The target is a MarR family winged helix-turn-helix transcriptional regulator from Nocardioidaceae.

Target sequence: MQSSPFVLTEPIPAPETAEDALLSLMMALGRRMRQRQPGDAIDYSAFPILKLLTHQGPMRLSALAQVLGLDASTVSRHARQLEDKGLLERTEDPDDGRASRVAVSEHGSSCLAQGFETRRHVVATALEGFTADERETLRALLQRLVESLLTHPDSPTDLPTHPQETSA

Starting minibinder sequence: MATLEEKKELLKAVMRYAAGPENFDPDEYNFDVLIDQNKPAVDKLAELYKKTGPNSKALYYYAAAVAFVILDGR

Backbone model:
């Protein structure tokens, strides 16, 4: 009989450490962000594709599949659906005139921005019970944590540590 | 040492848990690519599974971090 590595239906006790609290937060946010929201112009499944193309520019479908870890037929199907909705467009590959790339259209960029704003509002609603001081403390602590994670030795080794981080 | 197939099955279970069972279709993904791109994390996940067993809090929270990176951090 197959056994599951995890039992996901059990209640998780309240986290007792900051580490556990952060990981629980990541889980809760991830599930919440994947939920369809009223007024969504695009499905959440489109976010990774549109976001990647926005940051990287036009790409071949094979490169998209590779970066996102998606099966090639999955990427082709999603790209076709997004193109049919006017959210992606094809361009000629400047390095190989026999190939094409997909790029985010202006409409696709607008829809992606709306999707992000909707998710920002969800987070803002979750914070409504917090005082202004609590929100500022949270912002500052999260900023420090993010900066630490980006400069920690576990980051890519080709990134230099910021030279002005010294004792104080 | 976990085999490649064991690592794929562990990663599928982790991703299914994080996305929710009804929101996860393993056939949409290329697990050879995902394992290769995330090899240190997947190796650590498998090592932790072996050391602590399937139901430990340590495994749970590390699995949550790995799933977040793969499903939401790209």
């Amino acid at each position: 009989m197959q056994s599951s590595p995890f039992v996901l239906t059990e209640p998780i006790p309240a986290p007792e450490t900051a580490e556990d609290a952060l990981l629980s937060l990541m889980m809760a946010l991830g599930r919440r962000m994947r939920q369809r929201q009223p007024g969504d112009a695009i499905d959440y499944s489109a976010f990774p594709i549109l976001k990647l193309l926005t940051h990287q520019g036009p790409m071949r479908l094979s490169a998209l599949a590779q970066v996102l870890g998606l099966d090639a037929s999955t990427v082709s199907r999603h790209a076709r659906q997004l193109e049919d909705k006017g959210l992606l467009e094809r361009t000629e590959d400047p390095d190989d005139g026999r190939a094409s790339r997909v790029a985010v259209s202006e409409h696709g960029s607008s829809c992606l921005a709306q999707g992000f704003e909707t998710r920002r509002h969800v987070v803002a609603t979750a914070l409504e019970g917090f005082t202004a001081d609590e929100r500022e403390t949270l912002r500052a602590l999260l900023q420090r944590l993010v900066e630490s994670l980006l400069t920690h030795p576990d980051s890519p080794t080709d990134l230099p540590t910021h030279p002005q981080e010294t004792s104080a | 040492m976990a085999t490649l197939e064991e690592k794929k099955e562990l990663l599928k279970a982790v991703m299914r848990y994080a996305a929710g069972p009804e929101n996860f279709d393993p056939d949409e993904y290329n697990f050879d690519v995902l394992i290769d791109q995330n090899k240190p994390a997947v190796d650590k996940l498998a090592e932790l599974y072996k050391k602590t067993g399937p139901n430990s809090k340590a495994l749970y929270y590390y699995a949550a971090a790995v799933a977040f990176v793969i499903l939401d951090g790209r």

All structures and binding outcomes here are computational predictions, and none has been measured.

The first candidate makes the binder substitutions A13->Q and F68->Y, and it ranks about level with the starting design. Position 13 in helix 1 goes from having no stable contact to just brushing target F6. In helix 3, tyrosine rests on target M26 as phenylalanine did, so the added hydroxyl seems to be tolerated. Neither substitution is kept.

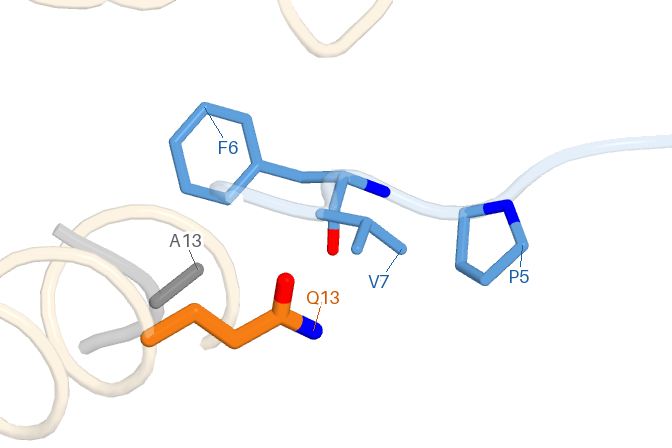
A13->Q near target P5, F6 and V7, with the old side chain in gray, the new one in orange and target residues in blue. Each close-up shows one of several predicted models, with close polar atoms joined by dashes; only those that persist from model to model count as bonds in the text.

Combining E28->S, L34->F and F68->R ranks far worse. In the starting design, binder E28 forms a salt bridge with target R77 and contacts D71 and T74, while binder L34 and F68 lie against target G69 and M26, respectively. The candidate cannot be placed reliably on the target, so its new contacts are unknown. Losing the acid, enlarging position 34 or charging position 68 could each contribute.

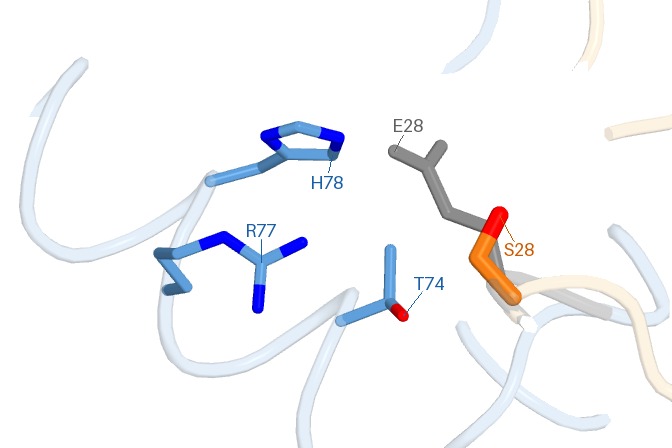
E28->S, overlaid on the earlier design's pose, with target T74, R77 and H78.

L71->D on its own is predicted to weaken binding. The helix 3 leucine leans against target R34, and the aspartate version has no dependable modelled pose. An acid next to arginine may look attractive, but arginine also offers a hydrocarbon stem and a flat face for packing, which a short, charged side chain probably covers poorly.

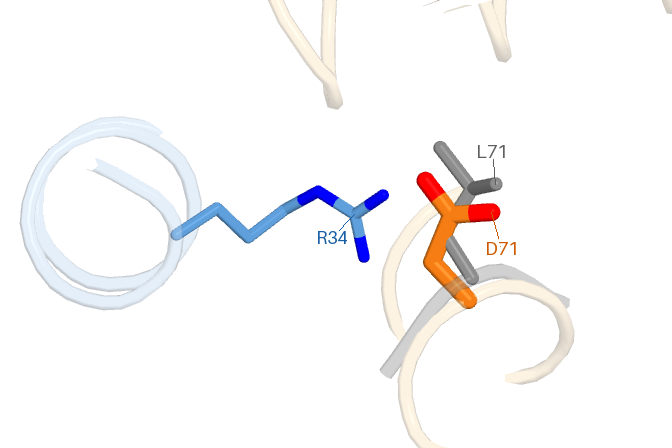
L71->D beside target R34.

The loop substitution N55->D is predicted to be harmless, though it brings no gain and is not kept. Asparagine only grazes target P5 and V7, and aspartate makes no lasting contact, so there appears to be little to lose.

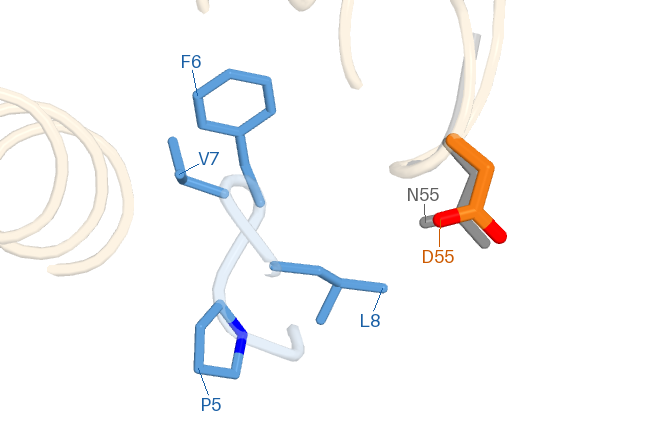
N55->D with target P5, F6, V7 and L8.

Tried alone, F68->R is expected to reduce affinity sharply. The ring that sat on target M26 is gone, and no convincing complex is modelled. Since tyrosine is tolerated here, the likely problem is a charge where methionine favors a nonpolar face. This substitution would be enough to explain the earlier triple's large drop, although that does not clear the other two.

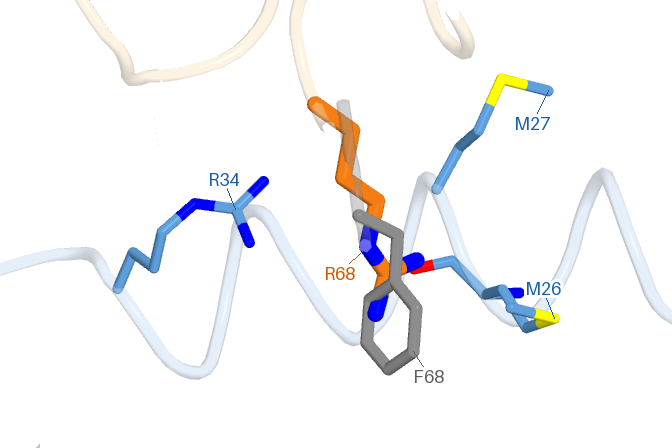
F68->R with target M26, M27 and R34.

With A19->Y and A64->W, the design is far inferior by the score. Both alanines make only glancing contact, A19 with target R34 and A64 with target L23 and M27, and the candidate's placement is too uncertain to read. Large rings may overcrowd these spots, but the effects of the two cannot be separated.

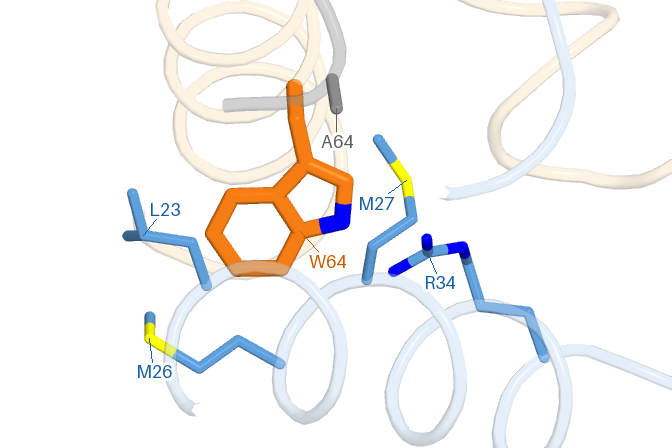
A64->W among target L23, M26, M27 and R34.

The next candidate changes helix 2 with V33->R, L34->V and Q37->M, and it ranks worse. Binder R33 trades valine's packing on target Q66 and G69 for a hydrogen bond to the Q66 backbone. Binder M37 loses glutamine's hydrogen bond to that same backbone and only skims target Q66 and V67. Binder V34 still meets target G69, and binder A64 gains packing on target L23. The new contacts apparently fail to replace the old ones, though no single substitution can be blamed.

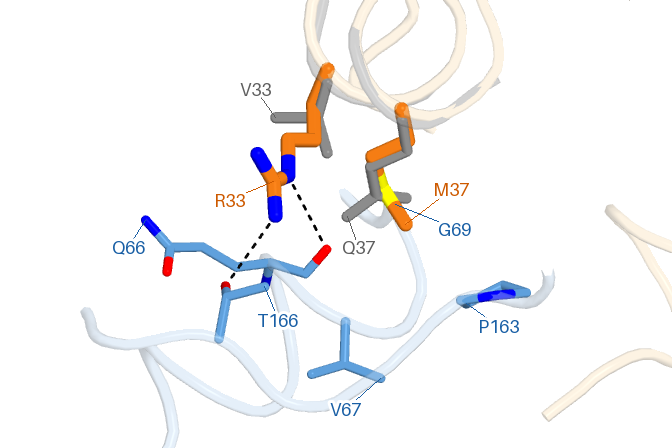
Q37->M and V33->R with target Q66, V67, G69, P163 and T166.

P54->Q leaves the ranking essentially unchanged. Proline's packing on target P5 gives way to light contact along target P5 to L8, while binder Y61 picks up target I12. This loop position seems permissive, and the starting sequence remains the best design so far.

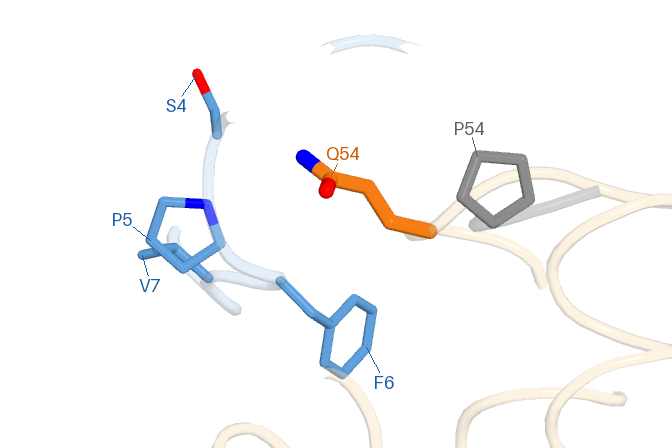
P54->Q alongside target S4, P5, F6 and V7.

At the binder's C terminus, R74->P is predicted to strengthen binding. Arginine donated a hydrogen bond to the backbone of target V67. Proline instead settles against target L68 and hydrogen bonds through its own backbone to target K51. A compact, rigid residue plausibly suits this nonpolar patch better than a long, flexible one. P74 is carried forward.

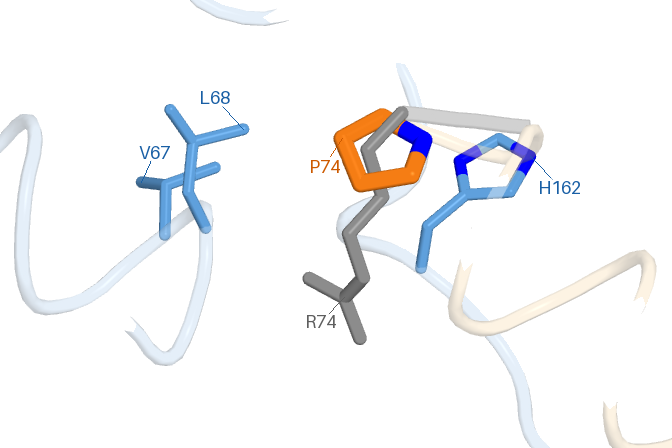
R74->P with target V67, L68 and H162.

Adding A41->E, K44->Y and L71->F ranks better than the best design so far, and all three are kept. Binder positions 41 and 44 in helix 2 have no persistent target contact before or after, and binder Y61 loses its packing on target P13. Binder F71 takes over leucine's contact with target R34. An aromatic face lying against arginine is a reasonable explanation, and it fits the poor result with aspartate, but F71 is not tested alone.

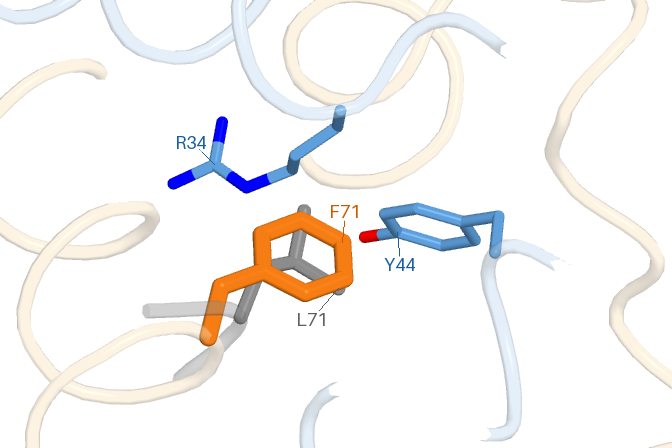
L71->F with target R34 and Y44.

On that background, A65->L with V69->R is expected to enhance affinity. Binder A65 hardly reached target M26, whereas leucine fits against L23, M26 and L159. Binder position 69, previously without a steady partner, now also meets target L159, perhaps through arginine's hydrocarbon stem.

The residues added one step earlier now engage too, binder E41 with target L159 and binder Y44 with target T161. Binder N55 gains a hydrogen bond to the target T9 backbone, while binder V14 and L59 lose contact with target F6. The pair may work by filling a hydrophobic gap and recruiting the target's C-terminal tail, although their separate contributions are unknown. Both join the best design so far.

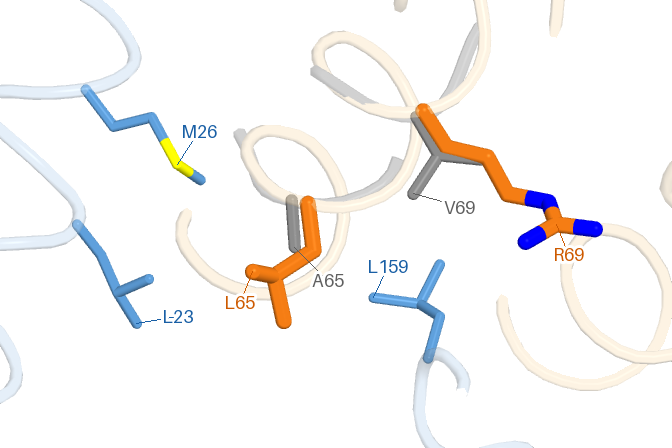
A65->L and V69->R with target L23, M26 and L159.

L34->S together with P40->A is predicted to be harmful. Serine keeps only a trace of leucine's contact with target G69, and alanine gives up proline's contact with target T161. Binder E41 and Y44 also come away from the target's tail, and binder E28 loses its backbone hydrogen bond to target T74. New packing on target F6, R31 and Y44 does not compensate, which suggests that one or both of the larger helix 2 side chains help seat the binder.

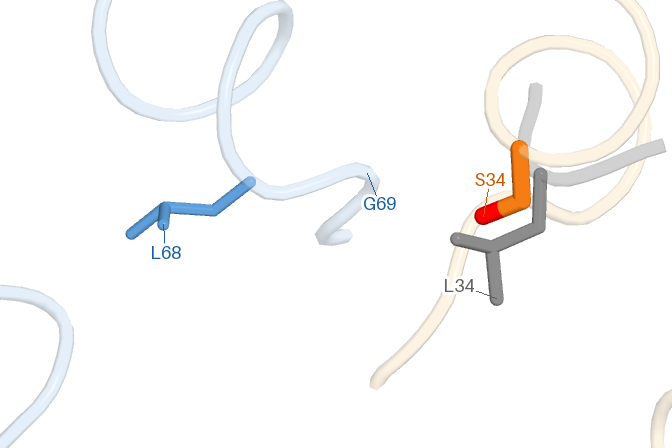
L34->S next to target L68 and G69.

A candidate carrying Y49->H and Y60->N is inferior by the score. Binder position 49 actually gains contacts, going from a light touch on target P5 to a hydrogen bond with its backbone and packing on F6. However, binder Y60 spanned target L8, I12 and M27, and asparagine reaches only L8. Nearby, binder K57 swaps target P13 and E16 for a salt bridge with D20, and binder N55 leaves target E10. Losing the ring from a hydrophobic cluster is the likelier cause, though it is not isolated.

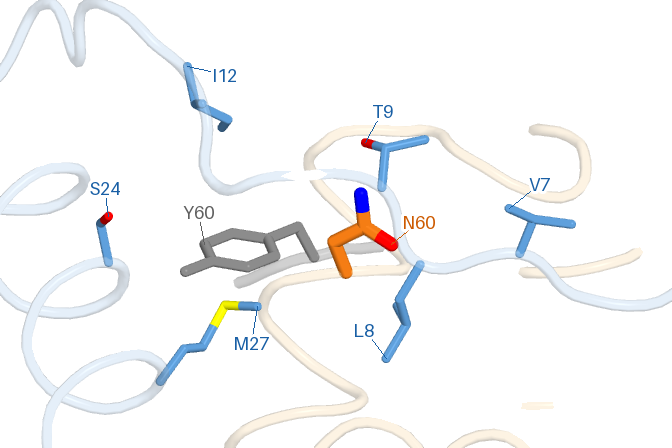
Y60->N with target V7, L8, T9, I12, S24 and M27.

N55->T makes no appreciable difference to the ranking and is not adopted. Threonine sits against target V7 in place of asparagine's contacts with T9 and E10. Packing on target F6 and R31 appears elsewhere, while binder Y62 loses target L159. As with aspartate earlier, the side chain at position 55 seems to matter little.

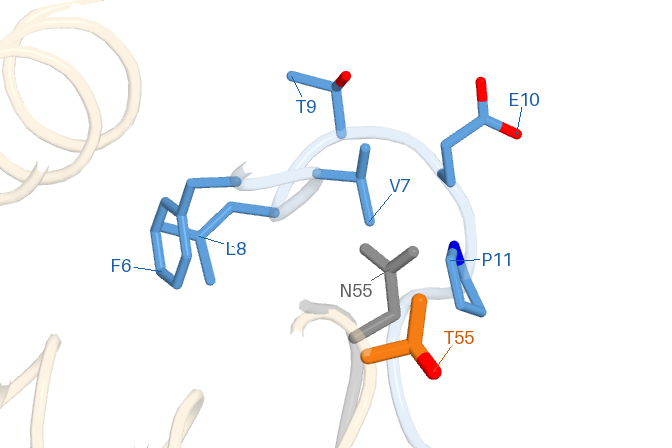
N55->T beside the target stretch from F6 to P11.

The pair A2->Q and Y29->D ranks far worse than the best design so far. Binder A2 had no regular target contact, whereas binder Y29 lay against target L70. No trustworthy pose emerges for the candidate, so the explanation rests on the old contacts. Replacing a ring with a carboxylate next to leucine is the stronger suspect, especially as the flanking binder residues E28 and N30 pair their backbones with target D71 and G69.

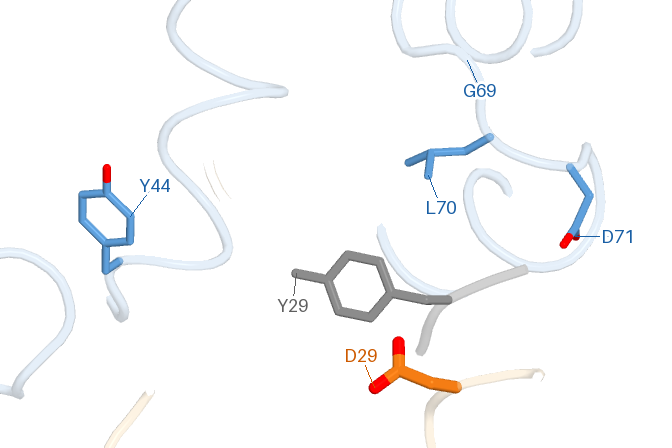
Y29->D with target Y44, G69, L70 and D71.

P74->L is predicted to weaken binding. Proline rests on target V67 and L68 in the best design so far, while leucine moves over to K51, L52 and H55. Elsewhere, contacts with target F6, R31 and R77 are gained, and others with T9, P160 and T161 are lost. Hydrophobicity alone does not seem sufficient here, and proline's advantage over both leucine and arginine may come from its shape or its restricted backbone.

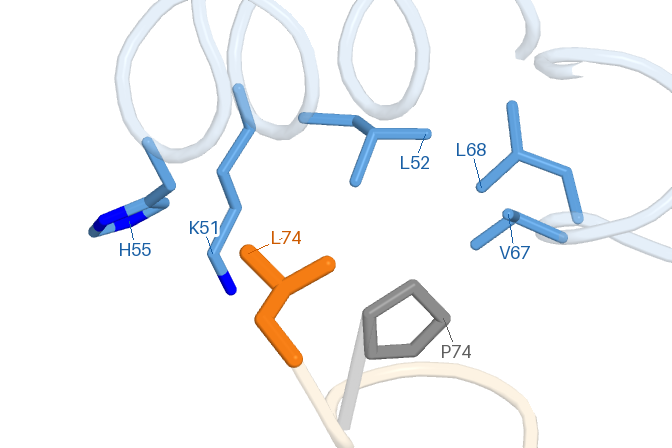
P74->L with target K51, L52, H55, V67 and L68.

The best design overall carries A41->E, K44->Y, A65->L, V69->R, L71->F and R74->P. It ranks far better than the start, and its interface is predicted with confidence.

Final sequence: MATLEEKKELLKAVMRYAAGPENFDPDEYNFDVLIDQNKPEVDYLAELYKKTGPNSKALYYYAALVAFRIFDGP

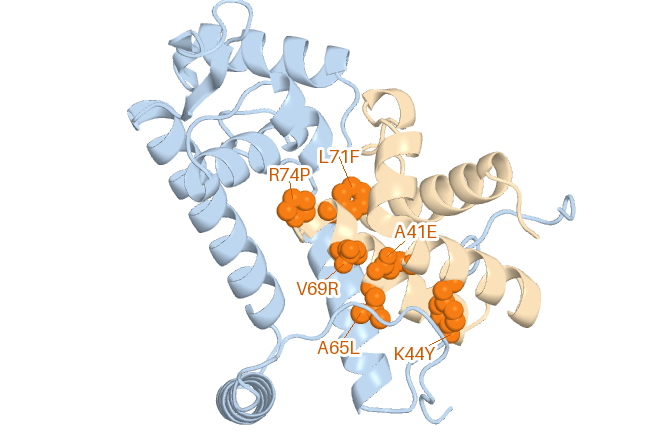
The final complex, with the target in pale blue, the binder in pale orange and side chains that differ from the start as orange spheres.

The predictions favor a binder whose helix 3 covers the target's nonpolar surface around L23, M26 and M27. That means an aromatic ring at binder position 68 and probably at 60, leucine at 65, and probably a small residue at 64. Target R34 is best served by nonpolar packing from binder position 71, phenylalanine in the best design, with the salt bridge coming from neighboring binder D72.

Along target Q66 to D71, the favored design keeps the backbone hydrogen bonds of binder E28 and N30, packing from Y29 and L34, a hydrogen bond from Q37, and proline at 74. It also holds the target's tail, L159 to P163, with binder P40, E41, Y44, Y62, L65 and R69, although the evidence for that patch comes from combined substitutions. Binder positions 54 and 55 tolerate the replacements tried.

The predictions argue most directly against arginine at binder position 68, aspartate at 71 and leucine in place of P74. Less directly, they disfavor adding bulky rings at 19 and 64 together, and putting small polar residues at 29, 34 or 60.